# A minibinder against archaeal Rpo4

The binder covered a mostly helical surface of Rpo4, a subunit of the archaeal DNA-directed RNA polymerase. One target helix offered a strip of nonpolar and aromatic side chains, and beside it lay a hydrophobic patch with polar edges.

Target sequence: MEIIKQIPINIPEMKGNIDAMKKRDKELNFRAKKVEEYLNNVTKTKTYKELKKELESAGITRLKEKHITLIINILPTDIDSLRTILSGENLTLKQEDLDKIMKIVKKHA

Starting 63-residue binder: NNSAYVSEEEFREGMARLKRLFDENGVSPELQMKIFSLLEQDYKYAPARFREVLGDLIDILTQ

Predicted complex (target, then binder):
């Protein structure tokens, strides 16, 4: 009685299968790296870090990390868009603070 | 529907498909969490960018 649970393979076929597995694994690692590169380009690491620092340093006490993350991810280009994002998170800021945020965001757009 | 709108069904199906592709291609859990957070925010506030980013990621992972 044969006990082989999978397709039997001789030594030359095993080498070919191993080479195919190595190519597949290299392609998977490349795709994951491309995803990381894509994310870095979408958020632009330098611009993201500087924008975050400027927003944190703006002295707007009610502007929390979750709001800063939303602003960075969306990069609103006008006051109405900024107000919509913040009001969607139950935050209403005075006009002076909105103007300050918009000035900071426009430097990084 | 309106092209600037992402339905809840489109969102759930897109995220589930992306999750499978991330797992199949070995994308780290930490990177996945960042991308899902971005896409959830885009779904809510920037639906056109949601479609663009989701499509780009699927293209990368299925080439």
């Amino acid at each position: 009685m044969e006990i082989i649970k999978q397709i039997p393979i001789n030594i030359p076929e095993m080498k070919g299968n191993i080479d195919a597995m190595k190519k597949r694994d290299k392609e998977l690692n490349f795709r994951a790296k491309k995803v990381e590169e894509y994310l870095n380009n979408v958020t632009k690491t330098k611009t993201y870090k500087e924008l975050k620092k400027e927003l944190e340093s703006a002295g707007i006490t009610r502007l929390k990390e979750k709001h800063i993350t939303l602003i960075i991810n969306i990069l609103p280009t006008d006051i109405d868009s900024l107000r919509t994002i913040l009001s969607g998170e139950n935050l209403t800021l005075k006009q002076e603070d909105l103007d300050k945020i918009m000035k900071i965001v426009k430097k990084h757009a | 529907n309106n092209s600037a709108y992402v339905s809840e069904e489109e969102f759930r199906e897109g995220m589930a498909r992306l999750k499978r592709l991330f797992d199949e291609n070995g994308v780290s859990p930490e990177l996945q969490m960042k991308i899902f957070s971005l896409l959830e925010q885009d779904y809510k506030y920037a639906p056109a960018r949601f479609r663009e980013v989701l499509g780009d990621l699927i293209d990368i992972l299925t080439q």

Nothing was measured in the laboratory: all structures and effects on binding are computational predictions.

At the start, binder helices 2 and 3 lay against the strip, at target V35, Y38 and L39. Helix 2 also reached the patch, formed by target L70, I74 and I85. Each step modified the best design so far. Substitutions always refer to the binder.

## Helix 3 and the rim

The first step, L38→Q + R49→K + I60→A, was predicted to destabilize the complex severely, and no reliable pose emerged. Binder I60 had rested on target K34 and Y38, R49 had hydrogen-bonded to the backbone of target N73, and L38 had grazed target L39 and V42. Alanine probably left too little nonpolar surface, though any of the three could have been responsible.

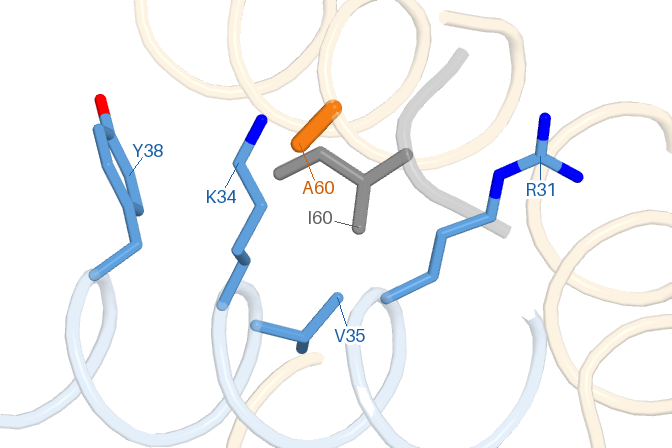
I60→A near target R31, K34, V35 and Y38, with the old side chain gray, the new one orange and target residues blue. Dashes in these pictures mark polar contacts in a single prediction; only those that persist from model to model count as bonds in the text.

With L38→M + L57→R, the modelled interface deteriorated sharply and the binder's placement became uncertain. Methionine kept a marginal position nonpolar, whereas arginine put a charge where leucine had lain against target V35 and Y38, the likelier problem.

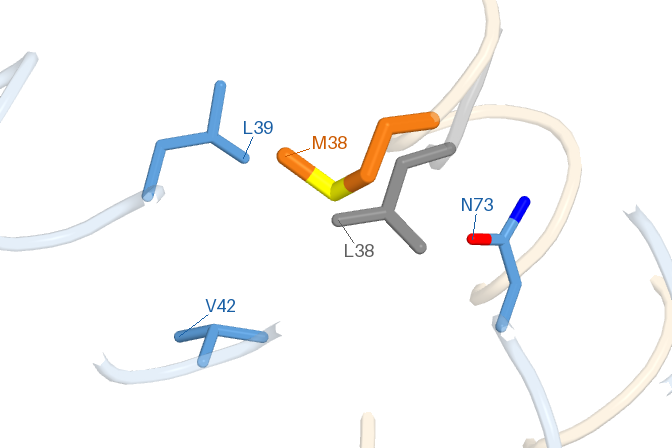
L38→M near target L39, V42 and N73, overlaid on the earlier pose.

V27→I + K44→Q + E52→R left predicted binding about the same and was not kept. Isoleucine met target A32 as valine had, and binder position 52 still only brushed target Y38. Glutamine gave up the salt bridge to target E89, which appeared dispensable in this combination.

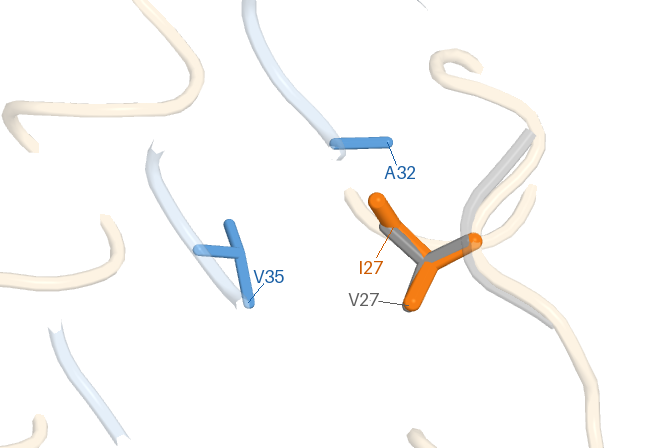
V27→I by target A32 and V35, with the old binder overlaid on the new pose.

## The hydrophobic patch and the strip

F22→I + Y45→K was predicted to impair binding and gave no dependable pose. Binder F22 had scarcely reached target V35, but Y45 had covered target L70, I74 and I85 while hydrogen-bonding to E89. Lysine might pair with that glutamate but would be a poor substitute for the ring's broad surface.

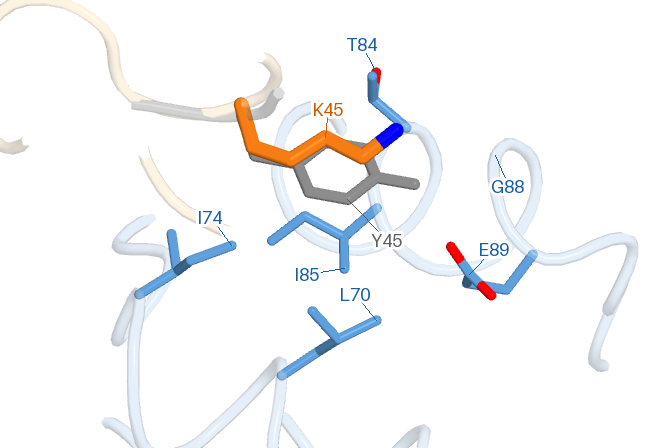
Y45→K among target L70, I74, I85 and E89, overlaid on the earlier pose.

After N25→R + Q41→I + D56→L, the modelled interface deteriorated greatly, with no trustworthy placement. All three original residues had combined packing with a hydrogen bond, the bonds going to target R31, N73 and Y38, respectively. Isoleucine and leucine side chains cannot form such bonds, and arginine may have repelled target R31.

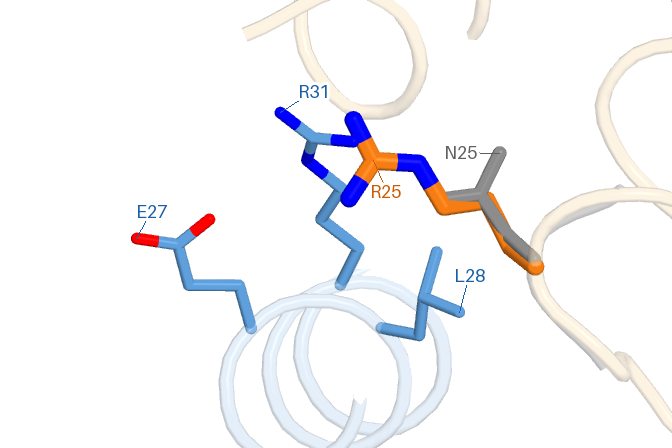
N25→R near target E27, L28 and R31, overlaid on the earlier pose.

L31→H + Y45→F + I60→E was predicted to impair binding heavily, leaving the pose unresolved. Phenylalanine retained the ring but lacked the hydroxyl for target E89. Two nonpolar contacts also turned polar, binder position 31 by target V35 and E36, and position 60 by target K34 and Y38, so the hydroxyl's own worth remained unknown.

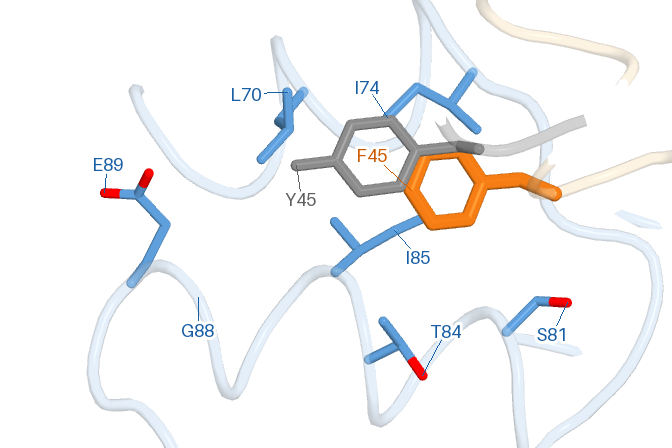
Y45→F among target L70, I74, I85 and E89.

A large predicted destabilization followed L38→N + Y45→V + L61→M, and the binder found no convincing position. Valine was probably too short to span the patch as tyrosine had. Changes to binder L61, which had met target V35, and the lightly engaged L38 may have contributed.

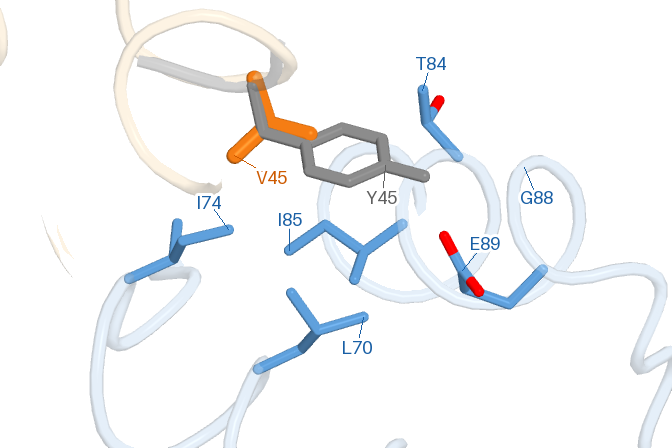
Y45→V facing target L70, I74, I85 and E89, overlaid on the earlier pose.

D56→V + L57→H + I60→E made the modelled interface deteriorate badly, again without a reliable pose. All three original side chains had lain against target Y38. The set removed a hydrogen-bond partner for that tyrosine and made its nonpolar neighbors polar, plausibly reversing the pattern it needed.

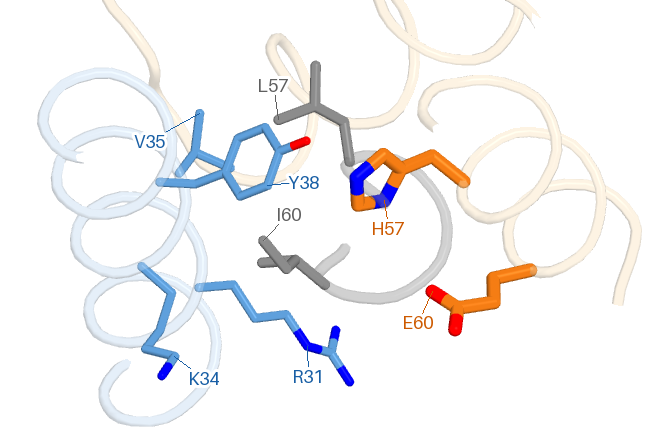
I60→E and L57→H near target K34, V35 and Y38, overlaid on the earlier pose.

## Along helix 2 and the following loop

I35→T + S37→E + D42→Y was predicted to stabilize the complex and became the best design so far. Binder D42 had made no lasting contact, whereas tyrosine lay against target I74, plausibly covering more of the patch. Threonine preserved the contact with target L39, and position 37 stayed unengaged. Elsewhere, binder L38, V53 and L57 gained packing on target T43, Y38 and L39, respectively, while binder R49 lost its backbone hydrogen bond.

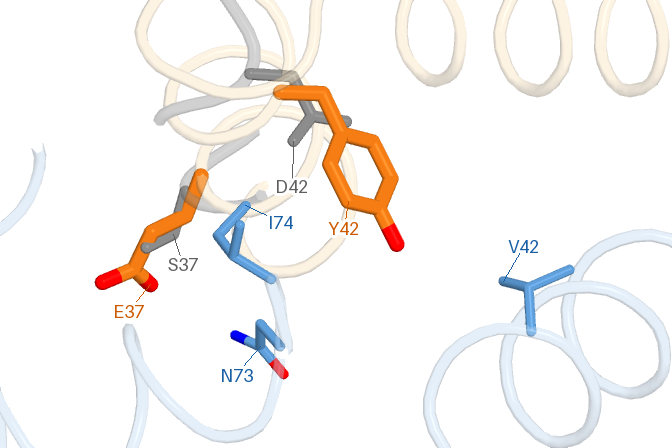
D42→Y and S37→E with target V42, N73 and I74.

L31→F + Q41→M was predicted to impair binding greatly. Phenylalanine kept leucine's contacts with target V35, E36 and L39. Methionine reached target I74 as well as L70 but gave up the hydrogen bond to N73, suggesting that extra nonpolar contact could not replace it. Binder L38 also lost touch with target N73, and binder V53 with target Y38.

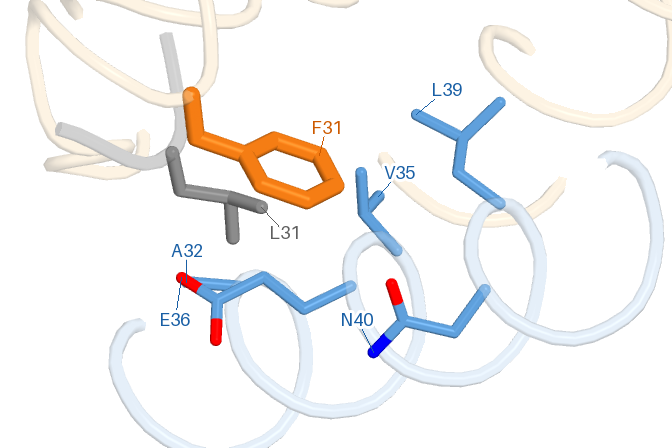
L31→F beside target V35, E36, L39 and N40.

K19→E + T35→I + L38→Y produced no clear change in the modelled interface and was set aside. Tyrosine added packing on target L39 and a hydrogen bond to N73, isoleucine met L39 as threonine had, and binder position 19 stayed out of contact. Losses between binder L31 and target V35, and between binder L57 and target L39, may have offset the gains.

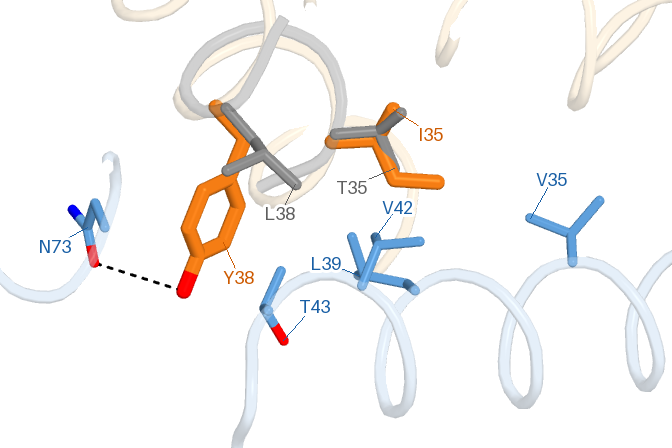
L38→Y and T35→I near target L39, T43 and N73.

With A46→D + F50→Y, the modelled interface improved, and both were carried forward. Alanine had only skimmed target I74; aspartate formed a salt bridge with target K44, the likeliest source of the gain, since binder position 50 made no lasting contact either way. Binder R49 gained a hydrogen bond to the backbone of target V42, although binder L31 and L38 lost packing on target V35 and T43, respectively.

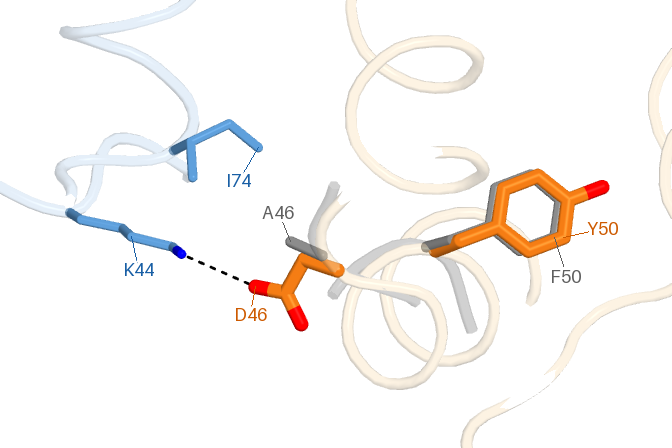
A46→D and F50→Y with target K44 and I74.

## Around target L70, N73 and I74

F22→L + Y45→L + L61→V was predicted to destabilize the complex markedly. Of tyrosine's partners, target L70, I74, I85, G88 and E89, leucine retained only I85. The smaller residues at binder positions 22 and 61 both receded from target V35. Polar links to target N73 and E89 from neighboring residues also vanished, suggesting a general loosening.

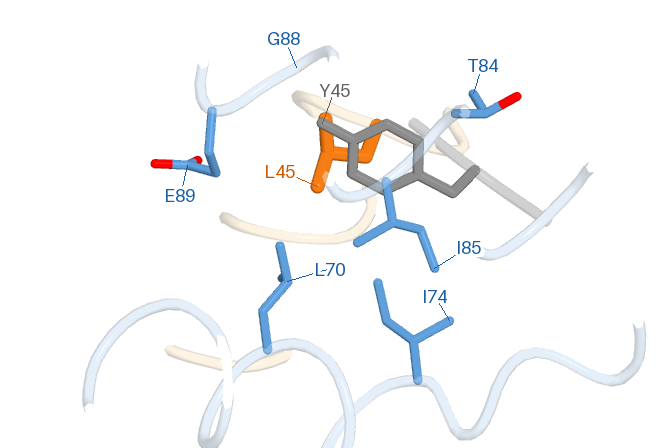
Y45→L facing target L70, I74, I85 and E89.

The step Q41→E + Y42→D brought a steep deterioration of the modelled interface. Glutamate kept glutamine's contacts with target L70 and N73, but aspartate hardly reached I74, and binder K44 lost its bridge to target E89. Removing the ring and placing two acids beside a hydrophobic patch could both have been costly.

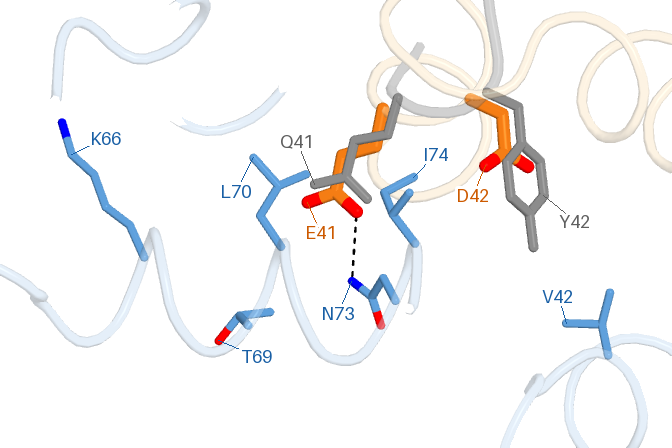
Q41→E and Y42→D near target L70, N73 and I74.

V27→Y + Y45→E + L61→D was predicted to impair binding severely, and no credible pose remained. Acids replaced the residues covering the patch and target V35, with glutamate possibly repelled by target E89. Tyrosine may also have crowded target A32, where valine had fitted.

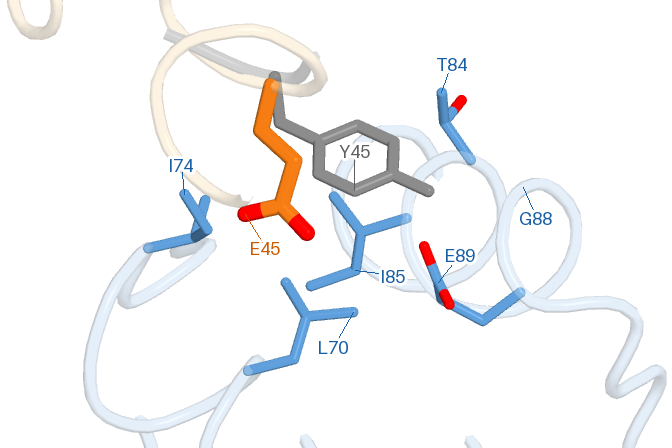
Y45→E near target L70, I74, I85 and E89, overlaid on the earlier pose.

For Q41→L + I60→K + Q63→N, the prediction was a much less stable complex. Leucine lost the hydrogen bond to target N73 and most contact with L70. Lysine still lay against target K34 and Y38, perhaps with some charge repulsion, while the shorter asparagine lost hydrogen bonds to target R31 and K34. The salt bridge to target E89 also disappeared.

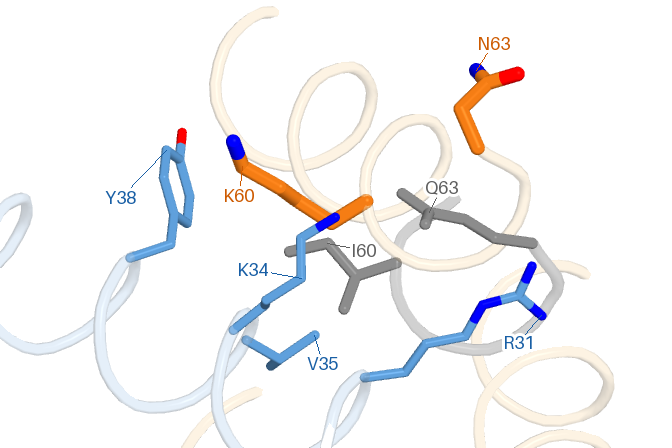
I60→K and Q63→N beside target R31, K34 and Y38.

The modelled interface deteriorated substantially with E24→V + Q41→L + R49→V. Binder position 24 still just grazed target L28. Leucine touched target L70 without bonding to N73, valine at 49 lost the bond to target V42's backbone, and binder D46 lost its salt bridge. These polar losses probably added up.

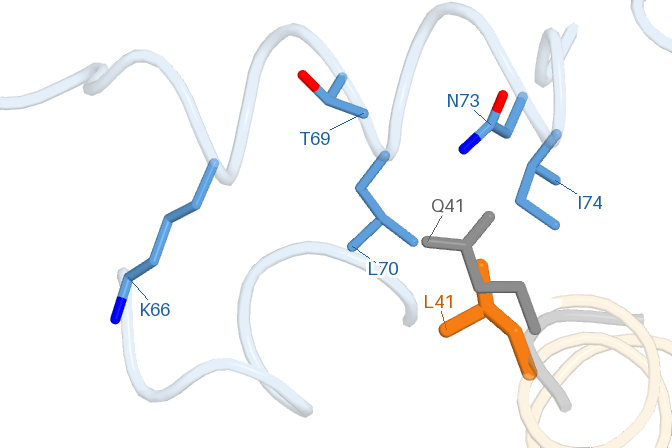
Q41→L near target T69, L70, N73 and I74.

## The edges of the strip

L31→Y was predicted to improve binding and was kept. Tyrosine preserved leucine's packing on target E36 and L39 and added a hydrogen bond to N40. This lone substitution earned the credit, probably by pairing a nonpolar ring with a polar tip. The earlier phenylalanine lacked that tip but had been tested only alongside Q41→M.

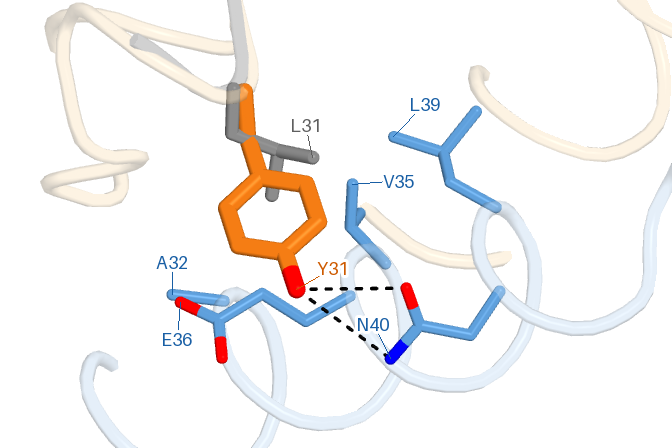
L31→Y beside target E36, L39 and N40.

E52→K was predicted to destabilize the complex. Both side chains only brushed target Y38, so direct contacts did not explain the result. Binder D46 lost its bridge to target K44 and binder V53 its packing on target V42, suggesting an indirect effect. Arginine here had been tolerated in combination, before that bridge existed.

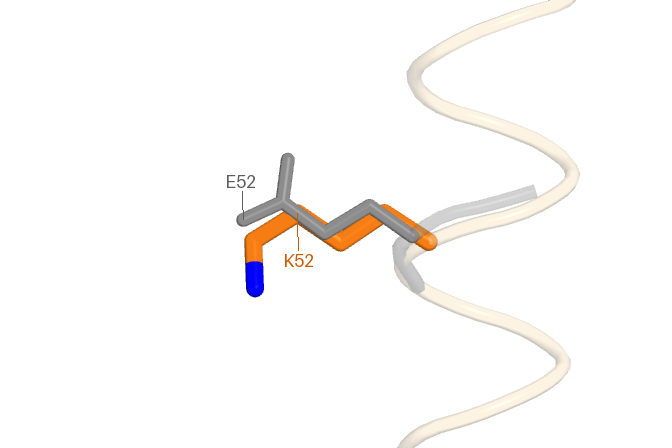
E52→K, with no target residue close enough to be drawn.

## What Rpo4 wants from a binder

The best design carried L31→Y + I35→T + S37→E + D42→Y + A46→D + F50→Y. It had a confidently modelled interface and was predicted to bind far better than the start.

Final sequence: NNSAYVSEEEFREGMARLKRLFDENGVSPEYQMKTFELLEQYYKYDPARYREVLGDLIDILTQ

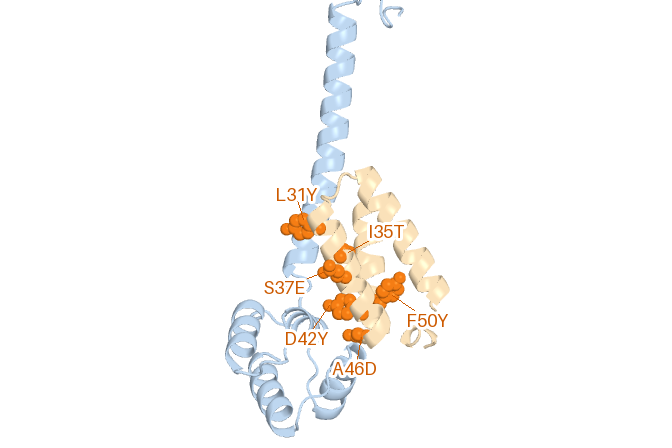
The whole final complex, with the target pale blue, the binder pale orange and side chains that differ from the start as orange spheres.

The predictions favored aromatic cover for the target's L70, I74 and I85 patch, supplied by binder Y45 and Y42. Along the target's V35 and Y38 strip, they favored nonpolar side chains at binder positions 57, 60 and 61. At the margins, they favored matched polar partners: binder Y31 for target N40, Q41 for target N73, D46 for target K44, D56 for target Y38, and R49 for the target backbone.

They disfavored shrinking or charging binder position 45, making 41 nonpolar, putting charges at 57, 60 or 61, and lysine at 52. Only L31→Y and E52→K were tested alone, so the other preferences remain inferences from combined substitutions.